The chemical problem at this site was how to grip a surface that mixes exposed carboxylates with a small hydrophobic patch of valine and prolines. Carboxylates are costly to strip of water unless they get a partner in return, while nonpolar patches call for a close fit. The target was an Ig-like domain-containing protein from Sphingopyxis sp. KK2, and the binder was a nanobody, numbered here sequentially rather than by an antibody scheme. All structures and binding effects were computed, not measured.

Target sequence: ELVVTQTDEAGNESDPTPAIAPDLTAPDAPTADVDDATGTIVTGTGEPGATITVYAPDGETVLGSGTVQPDGSYSVTIPAQTNGEELVVTQTDEAGNESDPTPTIAP

Starting nanobody: EVQLVESGGGVVQPGGSLRLSCVASRILVSLVMMAWYRQTPGNQRDWLATITARGTTKYADSVKGRFTVSRDNAKNTVYLQMNSLRPEDTALYYCRDYLYGYWGQGTLVTVSS

Predicted structure:
């Protein structure tokens, strides 16, 4: 049995999922790559319907977000990142569980 | 170039506690996300915990409630307090910066009776 580490912001755990209990398990970390030419597009794969969030190296500043498509792919546009710094990418499922972070290097 | 030096590992009995330290140079731990990972032989490094620039922390489910990440900005050091240690926690523990992706050399934790 899995336990959400925090109550969602609405304090509601009653939204059922298809698992044994509401899906309280964070999705796997998404894959992530930053386009080499411009540093403006992060692509990869994740859990369909999940929200992808791309953070700056501080782990707080959101550079962009998007939704994983039914085929599992995603593409997020961000302001140009061309200084060789890492970006942090997470996915958050529809139940509000956020994945482990995936680092990816911008050009 | 960033250098990260972990310390504080050792041998401890199940149920025991250890505090690991990661001293950073050429990067300010207060300005970037820092993380702890661990690795057992033959496996990939597993993410354990992060602390963001503003001090927000997150934990892998396997360590939640037992491990606490913190930092001391004046010493440019990140800590991992490990309580209620189990034999499954035996691993090489690494810190990682999320600015350029450097790793430390690791510090070994062995939990055995």
């Amino acid at each position: 049995e899995l336990v959400v580490t925090q109550t969602d912001e609405a304090g509601n755990e009653s939204d059922p999922t298809p698992a044994i209990a509401p899906d309280l398990t964070a999705p796997d970390a998404p894959t992530a790559d930053v386009d080499d030419a411009t540093g403006t597009i992060v692509t990869g794969t994740g859990e369909p319907g999940a929200t992808i969030t791309v953070y700056a190296p501080d782990g707080e500043t959101v550079l962009g977000s998007g939704t994983v498509q039914p085929d599992g792919s995603y593409s997020v546009t961000i302001p140009a990142q061309t200084n060789g710094e890492e970006l942090v990418v997470t996915q958050t499922d529809e139940a509000g569980n956020e994945s482990d972070p995936t680092p990816t290097i911008a050009p | 170039e960033v250098q990260l030096v972990e310390s504080g590992g050792g041998v401890v009995q199940p149920g025991g506690s250890l505090r690991l330290s990661c001293v950073a140079s050429r990067i300010l731990v207060s300005l970037v996300m820092m993380a702890w990972y661990r690795q057992t032989p033959g496996n990939q490094r597993d993410w354990l915990a992060t602390i963001t620039a503003r001090g927000t922390t997150k934990y892998a489910d396997s360590v939640k409630g037992r491990f606490t990440v913190s930092r001391d900005n004046a010493k440019n050091t990140v800590y991992l307090q490990m309580n209620s240690l189990r034999p499954e926690d035996t691993a090489l523990y690494y810190c990682r910066d999320y600015l350029y992706g450097y790793w430390g050399q690791g510090t070994l934790v062995t939990v055995s009776s």

In the starting model, the binder's CDR2 lay along the target's Asp58 to Glu60 loop and reached its Glu98 and Ser99. CDR3 covered target Gly84 to Glu86, Val88, Pro101 and Pro103, with Met33 of CDR1 and framework Trp47 adding packing. Each step was built on the current lead and compared with it. Mutation names always refer to the binder.

The first step, p.Tyr100Phe in CDR3, was predicted to be detrimental to binding. Tyr100 had rested against target Gly84 and Glu85, but the Phe variant could not be placed reliably on the target. Only a hydroxyl was removed, and it had no modelled hydrogen bond, so the contacts did not explain the loss. Tyr stayed.

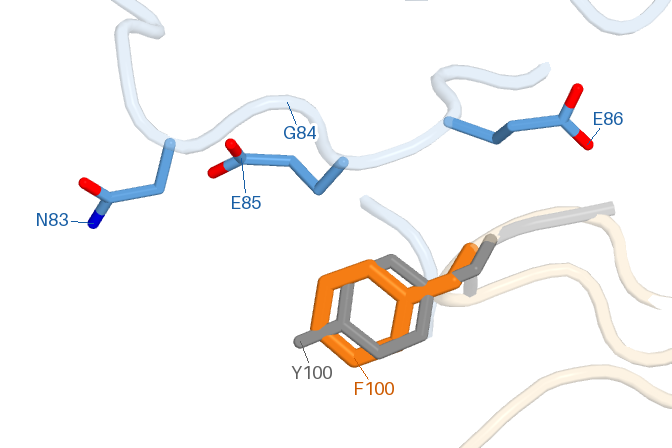
The p.Tyr100Phe site near target Gly84, Glu85 and Glu86, with the old side chain gray, the new one orange and target residues blue. Each close-up shows one of several predicted models, with close polar atoms joined by dashes; a bond that most other predictions lack is treated as absent in the text.

When p.Lys58Arg was introduced into CDR2, predicted binding was essentially unchanged. Lys58 had formed a salt bridge with target Glu98 and hydrogen bonds to the backbone of target Glu98 and Ser99. Arg kept the bridge and leaned on Glu98 but lost the backbone bonds, apparently an even trade. The starting design remained the current lead.

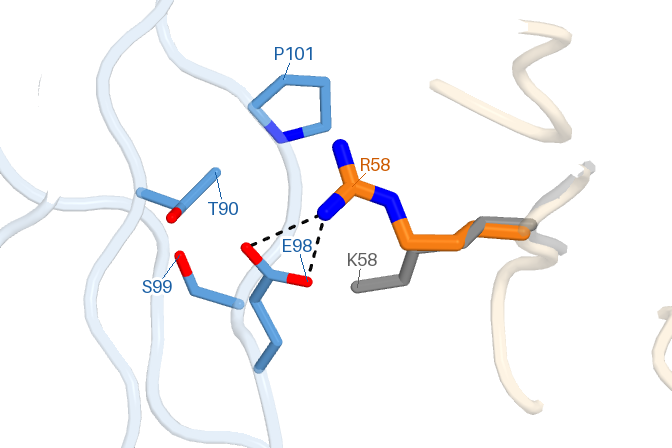
The p.Lys58Arg site with target Glu98, Ser99 and Pro101.

The binder bearing p.Arg54Leu, also in CDR2, was predicted to stick better than the current lead. Arg54 had lain against target Glu60 and hydrogen-bonded to it through the binder's backbone, without forming a salt bridge. Leu kept only the packing. The contacts offered no clear reason for the gain, though a compact side chain may have covered Glu60 more cheaply than a flexible, unpaired Arg. Leu54 was carried forward.

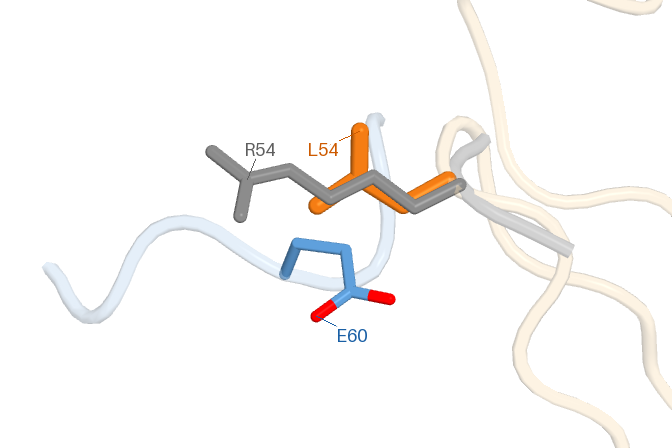
The p.Arg54Leu site beside target Glu60.

Following p.Tyr100His, the target was expected to be bound less well. In the current lead, Tyr100 only grazed target Gly84, Glu85, Glu86 and Ile105. His offered a smaller, more polar ring, yet yielded no dependable model of the complex. Such light contacts hardly accounted for that, and the mutation was dropped.

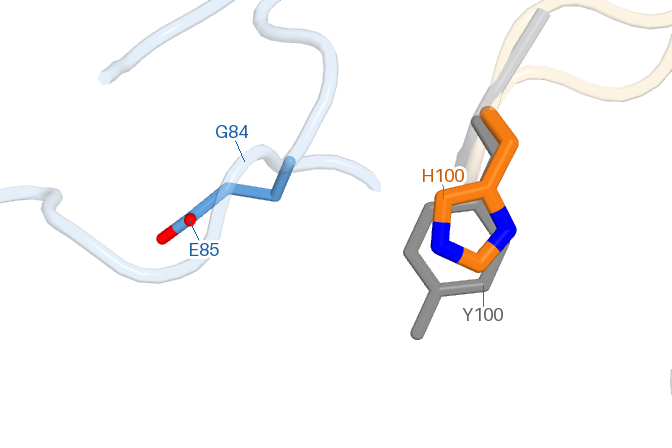
The p.Tyr100His site with target Gly84 and Glu85.

With p.Tyr100Asp, the binder was predicted to underperform the current lead. Tyr's glancing contacts gave way to an uncertain binding position. A carboxylate near target Glu85 and Glu86 could be repelled, but uncharged Phe and largely neutral His had also fallen short. Something particular to Tyr, perhaps its support of the loop, seemed more likely, and it was retained.

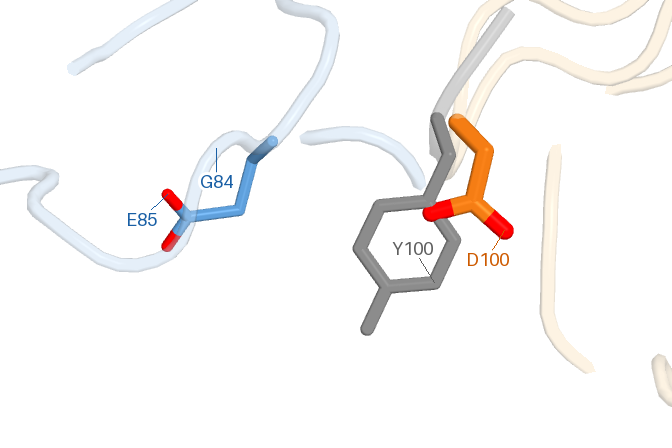
The p.Tyr100Asp site with target Gly84 and Glu85.

All told, the p.Met33Ser+p.Tyr98Asp variant bound far more weakly in the prediction. Binder Met33 had covered target Gly59 and Val88 and shared a backbone hydrogen bond with target Pro57, while binder Tyr98 sat on target Val88 and Pro103. No trustworthy complex emerged afterwards. Putting small polar groups over the hydrophobic patch plausibly removed its cover, although the blame could not be divided between the mutations. Neither was kept.

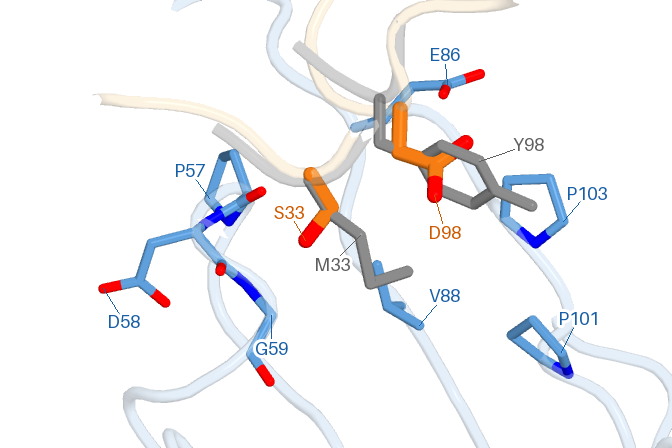
The p.Met33Ser+p.Tyr98Asp variant laid onto the earlier design's pose, with target Pro57, Val88, Pro101 and Pro103.

As for p.Tyr100Arg+p.Gly101Tyr, the computed effect on binding was strongly detrimental. Binder Tyr100 had skimmed target Gly84 to Glu86 and Ile105, and Gly101 had just reached target Glu86. The variant had no convincing placement, despite bringing a positive charge toward the glutamates. Either losing Tyr or adding bulk in place of Gly could have been responsible, and the pair was discarded.

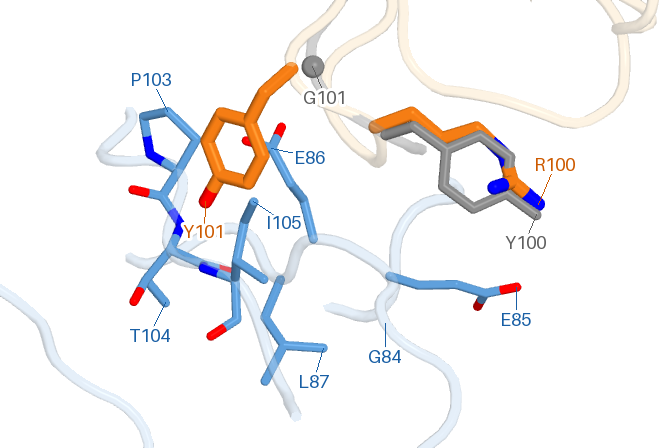
The p.Tyr100Arg+p.Gly101Tyr variant laid onto the earlier design's pose, with target Gly84, Glu85, Glu86 and Ile105.

When p.Val32Ile+p.Thr56Arg was introduced, predicted binding improved. In CDR1, Ile32 brushed target Pro57 and Asp58 just as Val had. In CDR2, the hydrogen bond from Thr56 to target Glu60 became a salt bridge from Arg56. Binder Lys58 meanwhile swapped its salt bridge with target Glu98 for a hydrogen bond to that residue's backbone. The new charge pair was an attractive explanation, but neither mutation was tested alone. Both entered the current lead.

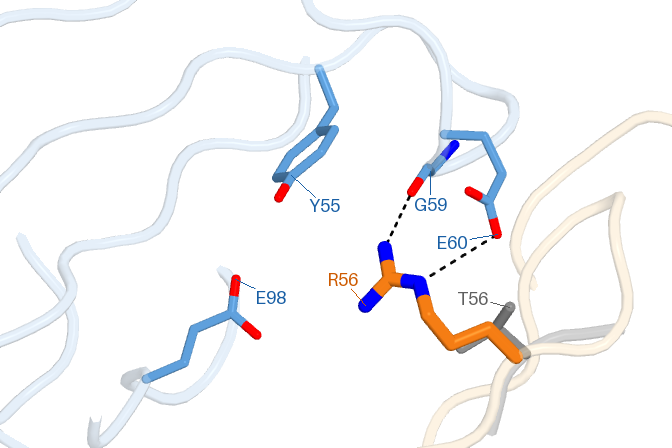
The p.Thr56Arg site with target Tyr55, Gly59, Glu60 and Glu98.

The binder bearing p.Gly101Ile was predicted to stick far worse than the current lead. Gly101 had made only marginal contact with target Glu86, and with Ile the complex could not be modelled with confidence. A branched side chain may have crowded the site or restricted a CDR3 backbone shape that Gly allowed. Gly stayed.

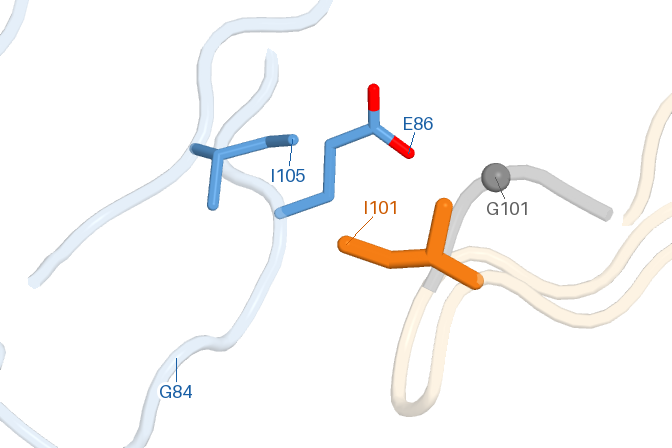
The p.Gly101Ile site with target Gly84, Glu86 and Ile105.

Following p.Leu31Val in CDR1, the target was expected to be bound about as well as before. Both side chains had only a faint contact with target Asp58, so shortening this peripheral residue presumably gave up little. Leu31 was left in place.

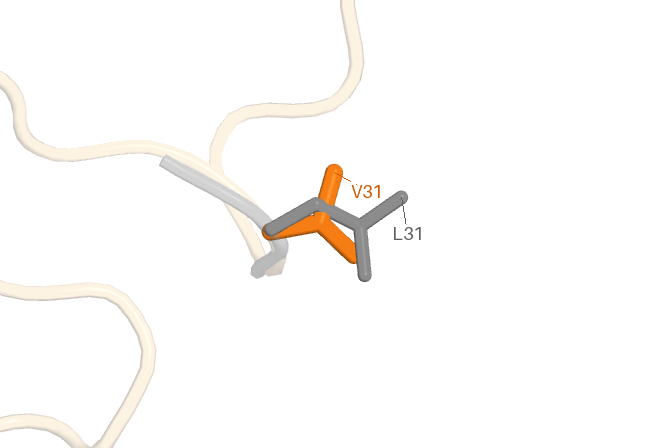
The p.Leu31Val site, with no target residue close enough to be drawn.

With p.Tyr98Ile, the binder was predicted to underperform the current lead by a wide margin. The Tyr ring had lain across target Val88, Pro101 and Pro103, whereas Ile only skimmed target Pro57, Glu86 and Val88. Binder Arg96 also lost its packing against target Pro103, and binder Tyr100 its packing against target Glu85. Hydrophobicity alone evidently was not enough: a broad, flat ring seemed necessary to span the prolines and seat the neighboring residues. The mutation was rejected.

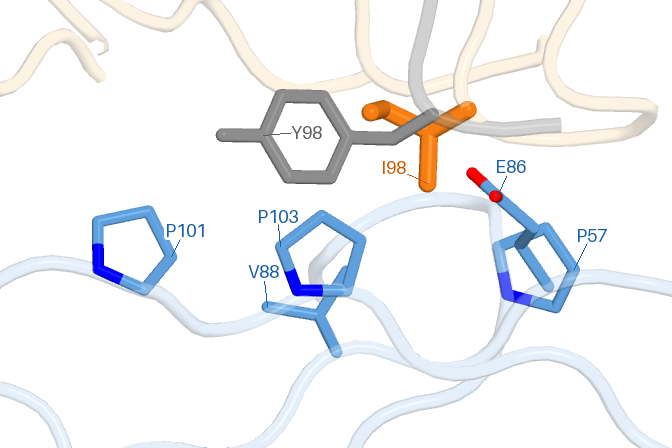
The p.Tyr98Ile site with target Val88, Pro101 and Pro103.

The p.Gly101Tyr variant, on the whole, bound far more weakly in the model. The slight contact of Gly with target Glu86 gave way to no credible bound arrangement. This mutation was therefore damaging even without Arg100 beside it. Since an aromatic and an aliphatic replacement had both fared badly, crowding or backbone strain remained the likely cause, and Gly was kept.

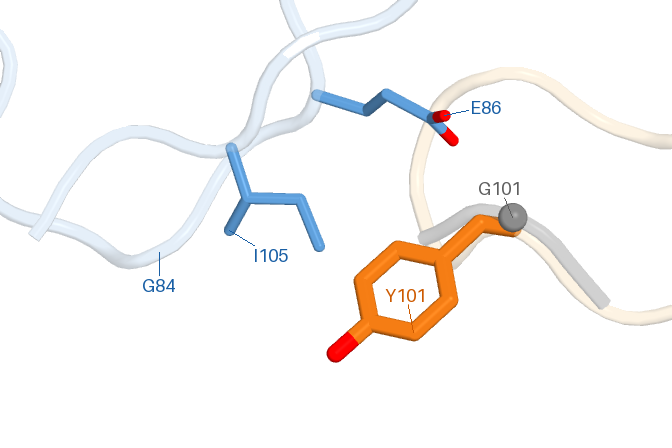
The p.Gly101Tyr site with target Gly84, Glu86 and Ile105.

As far as predicted binding went, p.Ile32Leu was detrimental. Ile had lightly touched target Pro57 and Asp58, while Leu pressed against Pro57, and binder Lys58 regained its salt bridge with target Glu98. Those apparent gains did not explain the outcome. Possibly the beta-branching shared by Val and Ile suited CDR1 better. Ile32 remained.

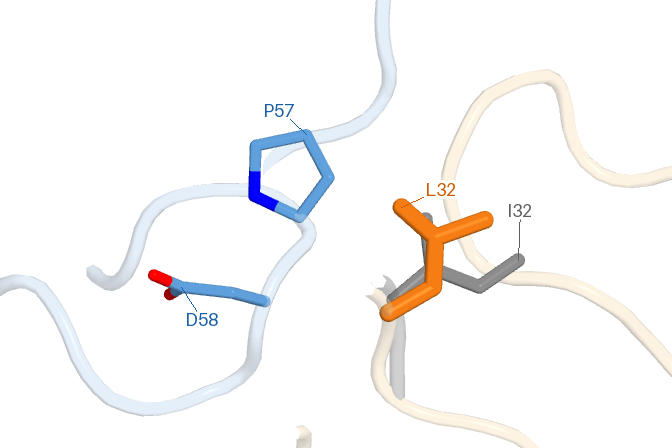
The p.Ile32Leu site with target Pro57 and Asp58.

When p.Tyr98Phe was introduced, computed binding improved. Phe covered target Val88, Pro101 and Pro103 as Tyr had, and the salt bridge between binder Lys58 and target Glu98 returned. That bridge had also returned with Leu32, so it was no guarantee of a gain. More plausibly, Phe preserved the ring that Ile lacked while shedding a hydroxyl of little use on a nonpolar patch. This became the current lead.

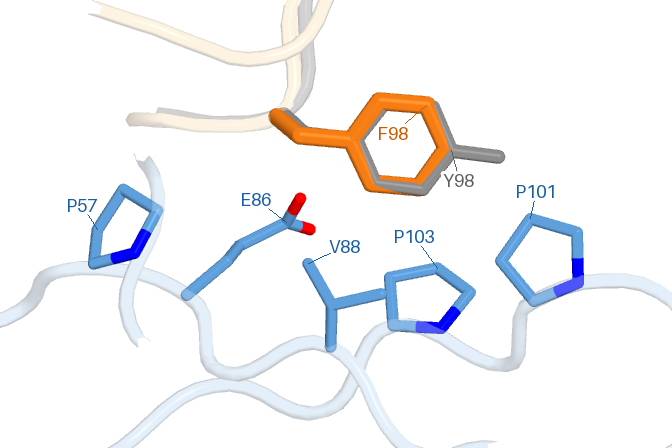
The p.Tyr98Phe site with target Val88, Pro101 and Pro103.

The binder bearing p.Arg56Trp was predicted to stick far worse than the current lead. Arg56 had paired with target Glu60, and the Trp variant found no well-supported position on the target. A bulky, neutral indole could not supply that salt bridge. Since the small, neutral Thr had been workable earlier, size may have mattered as well as charge. Arg56 was retained.

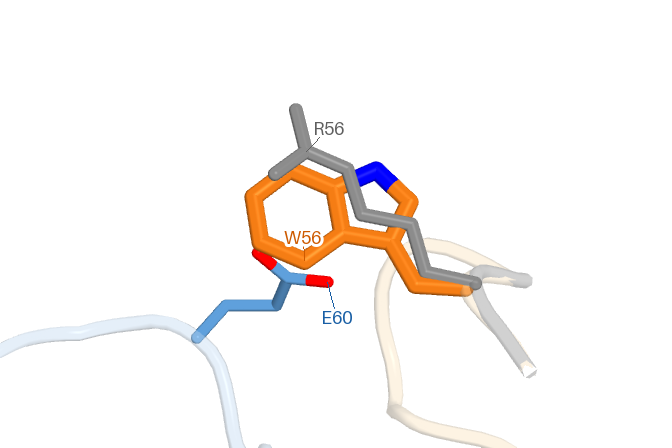
The p.Arg56Trp variant laid onto the earlier design's pose, with target Glu60.

Following p.Leu99Ser in CDR3, the target was expected to be bound much less well. Binder Leu99 had nestled against target Pro57 and Glu85, with a backbone-to-backbone hydrogen bond to target Glu86. Ser kept that bond and added one to Glu85, but lost the packing. An exposed hydrogen bond, competing with water, apparently could not replace the nonpolar contact. Leu stayed.

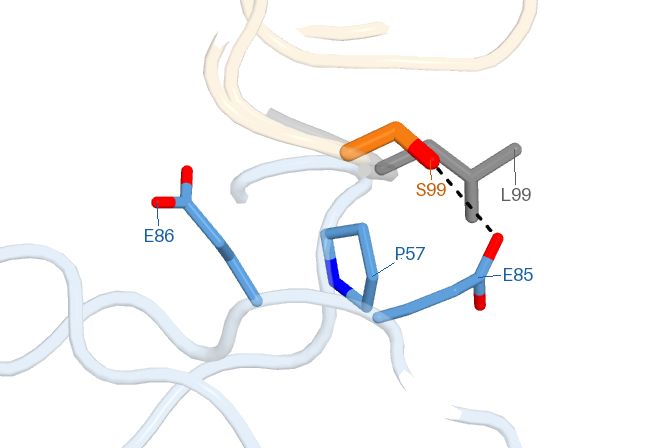
The p.Leu99Ser site with target Pro57, Glu85 and Glu86.

With p.Ile32Val+p.Leu99Gly, the binder was predicted to fall far short of the current lead. Val32 made the same slight contacts with target Pro57 and Asp58 as Ile. Gly99 preserved the backbone bond to target Glu86 but had no side chain to cover target Pro57 and Glu85. The resemblance to the Ser result pointed toward position 99, though the two mutations were not separated. Neither was adopted.

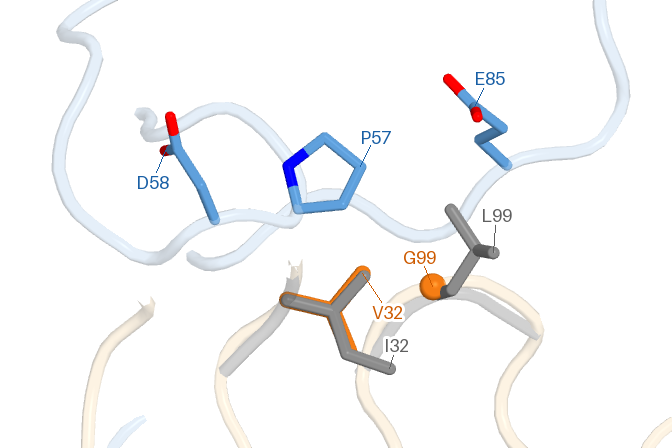
The p.Ile32Val+p.Leu99Gly sites with target Pro57, Asp58 and Glu85.

Tried again on the current lead, p.Lys58Arg gave a variant that bound more strongly in the prediction. This time Arg retained everything Lys had: the salt bridge and packing with target Glu98, and the hydrogen bonds to the backbone of target Glu98 and Ser99. On the starting design it had lost those backbone bonds. The intervening mutations may have let the guanidinium group serve both carboxylate and backbone, although the contacts alone did not show why it now beat Lys. Arg58 was kept.

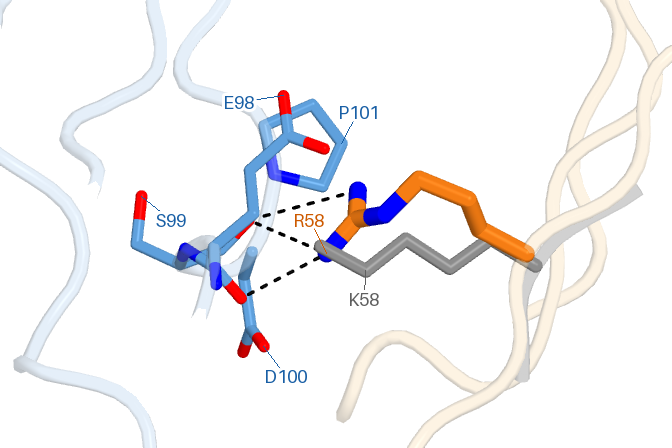
The p.Lys58Arg site with target Glu98, Ser99, Asp100 and Pro101.

The best design overall was thus p.Val32Ile+p.Arg54Leu+p.Thr56Arg+p.Lys58Arg+p.Tyr98Phe. It was predicted to bind far better than the start, and its interface was modelled with confidence.

Final nanobody: EVQLVESGGGVVQPGGSLRLSCVASRILVSLIMMAWYRQTPGNQRDWLATITALGRTRYADSVKGRFTVSRDNAKNTVYLQMNSLRPEDTALYYCRDFLYGYWGQGTLVTVSS

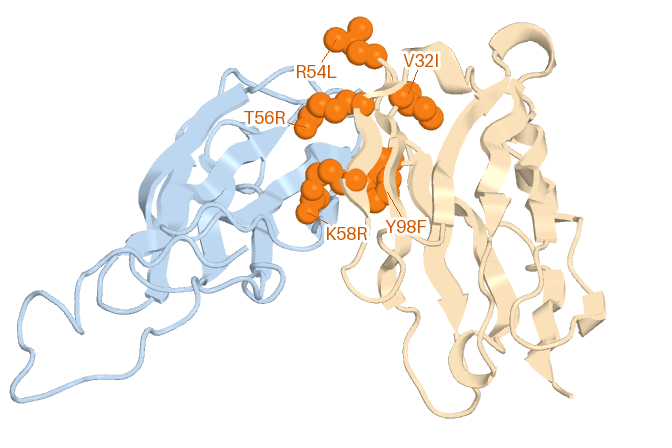
The whole final complex, with the target pale blue, the binder pale orange and side chains that differ from the start as orange spheres.

For this target, the predictions favored nonpolar cover in the middle of the site and paired positive charges around it. Binder position 98 needed an aromatic ring over target Val88, Pro101 and Pro103, with Phe preferred to Tyr, and position 99 needed the bulk of Leu against target Pro57 and Glu85. Arg at binder positions 56, 58 and 96 met target Glu60, Glu98 and Glu86, respectively, although Arg96 was never varied and the benefit of Arg58 depended on its background. Positive charge was not favored everywhere, since Leu beat Arg at position 54. Binder Met33, Trp47, Thr52 and Ala53 supplied further packing, and backbone bonds from binder residues 33, 53 and 99 held target Pro57, Asp58 and Glu86.

The models argued against shrinking the side chains at binder positions 98 and 99, or putting Trp at 56 or Leu at 32. They also favored leaving binder Tyr100 and Gly101 alone: both made only modest contact with the target, yet every replacement tried lowered predicted binding.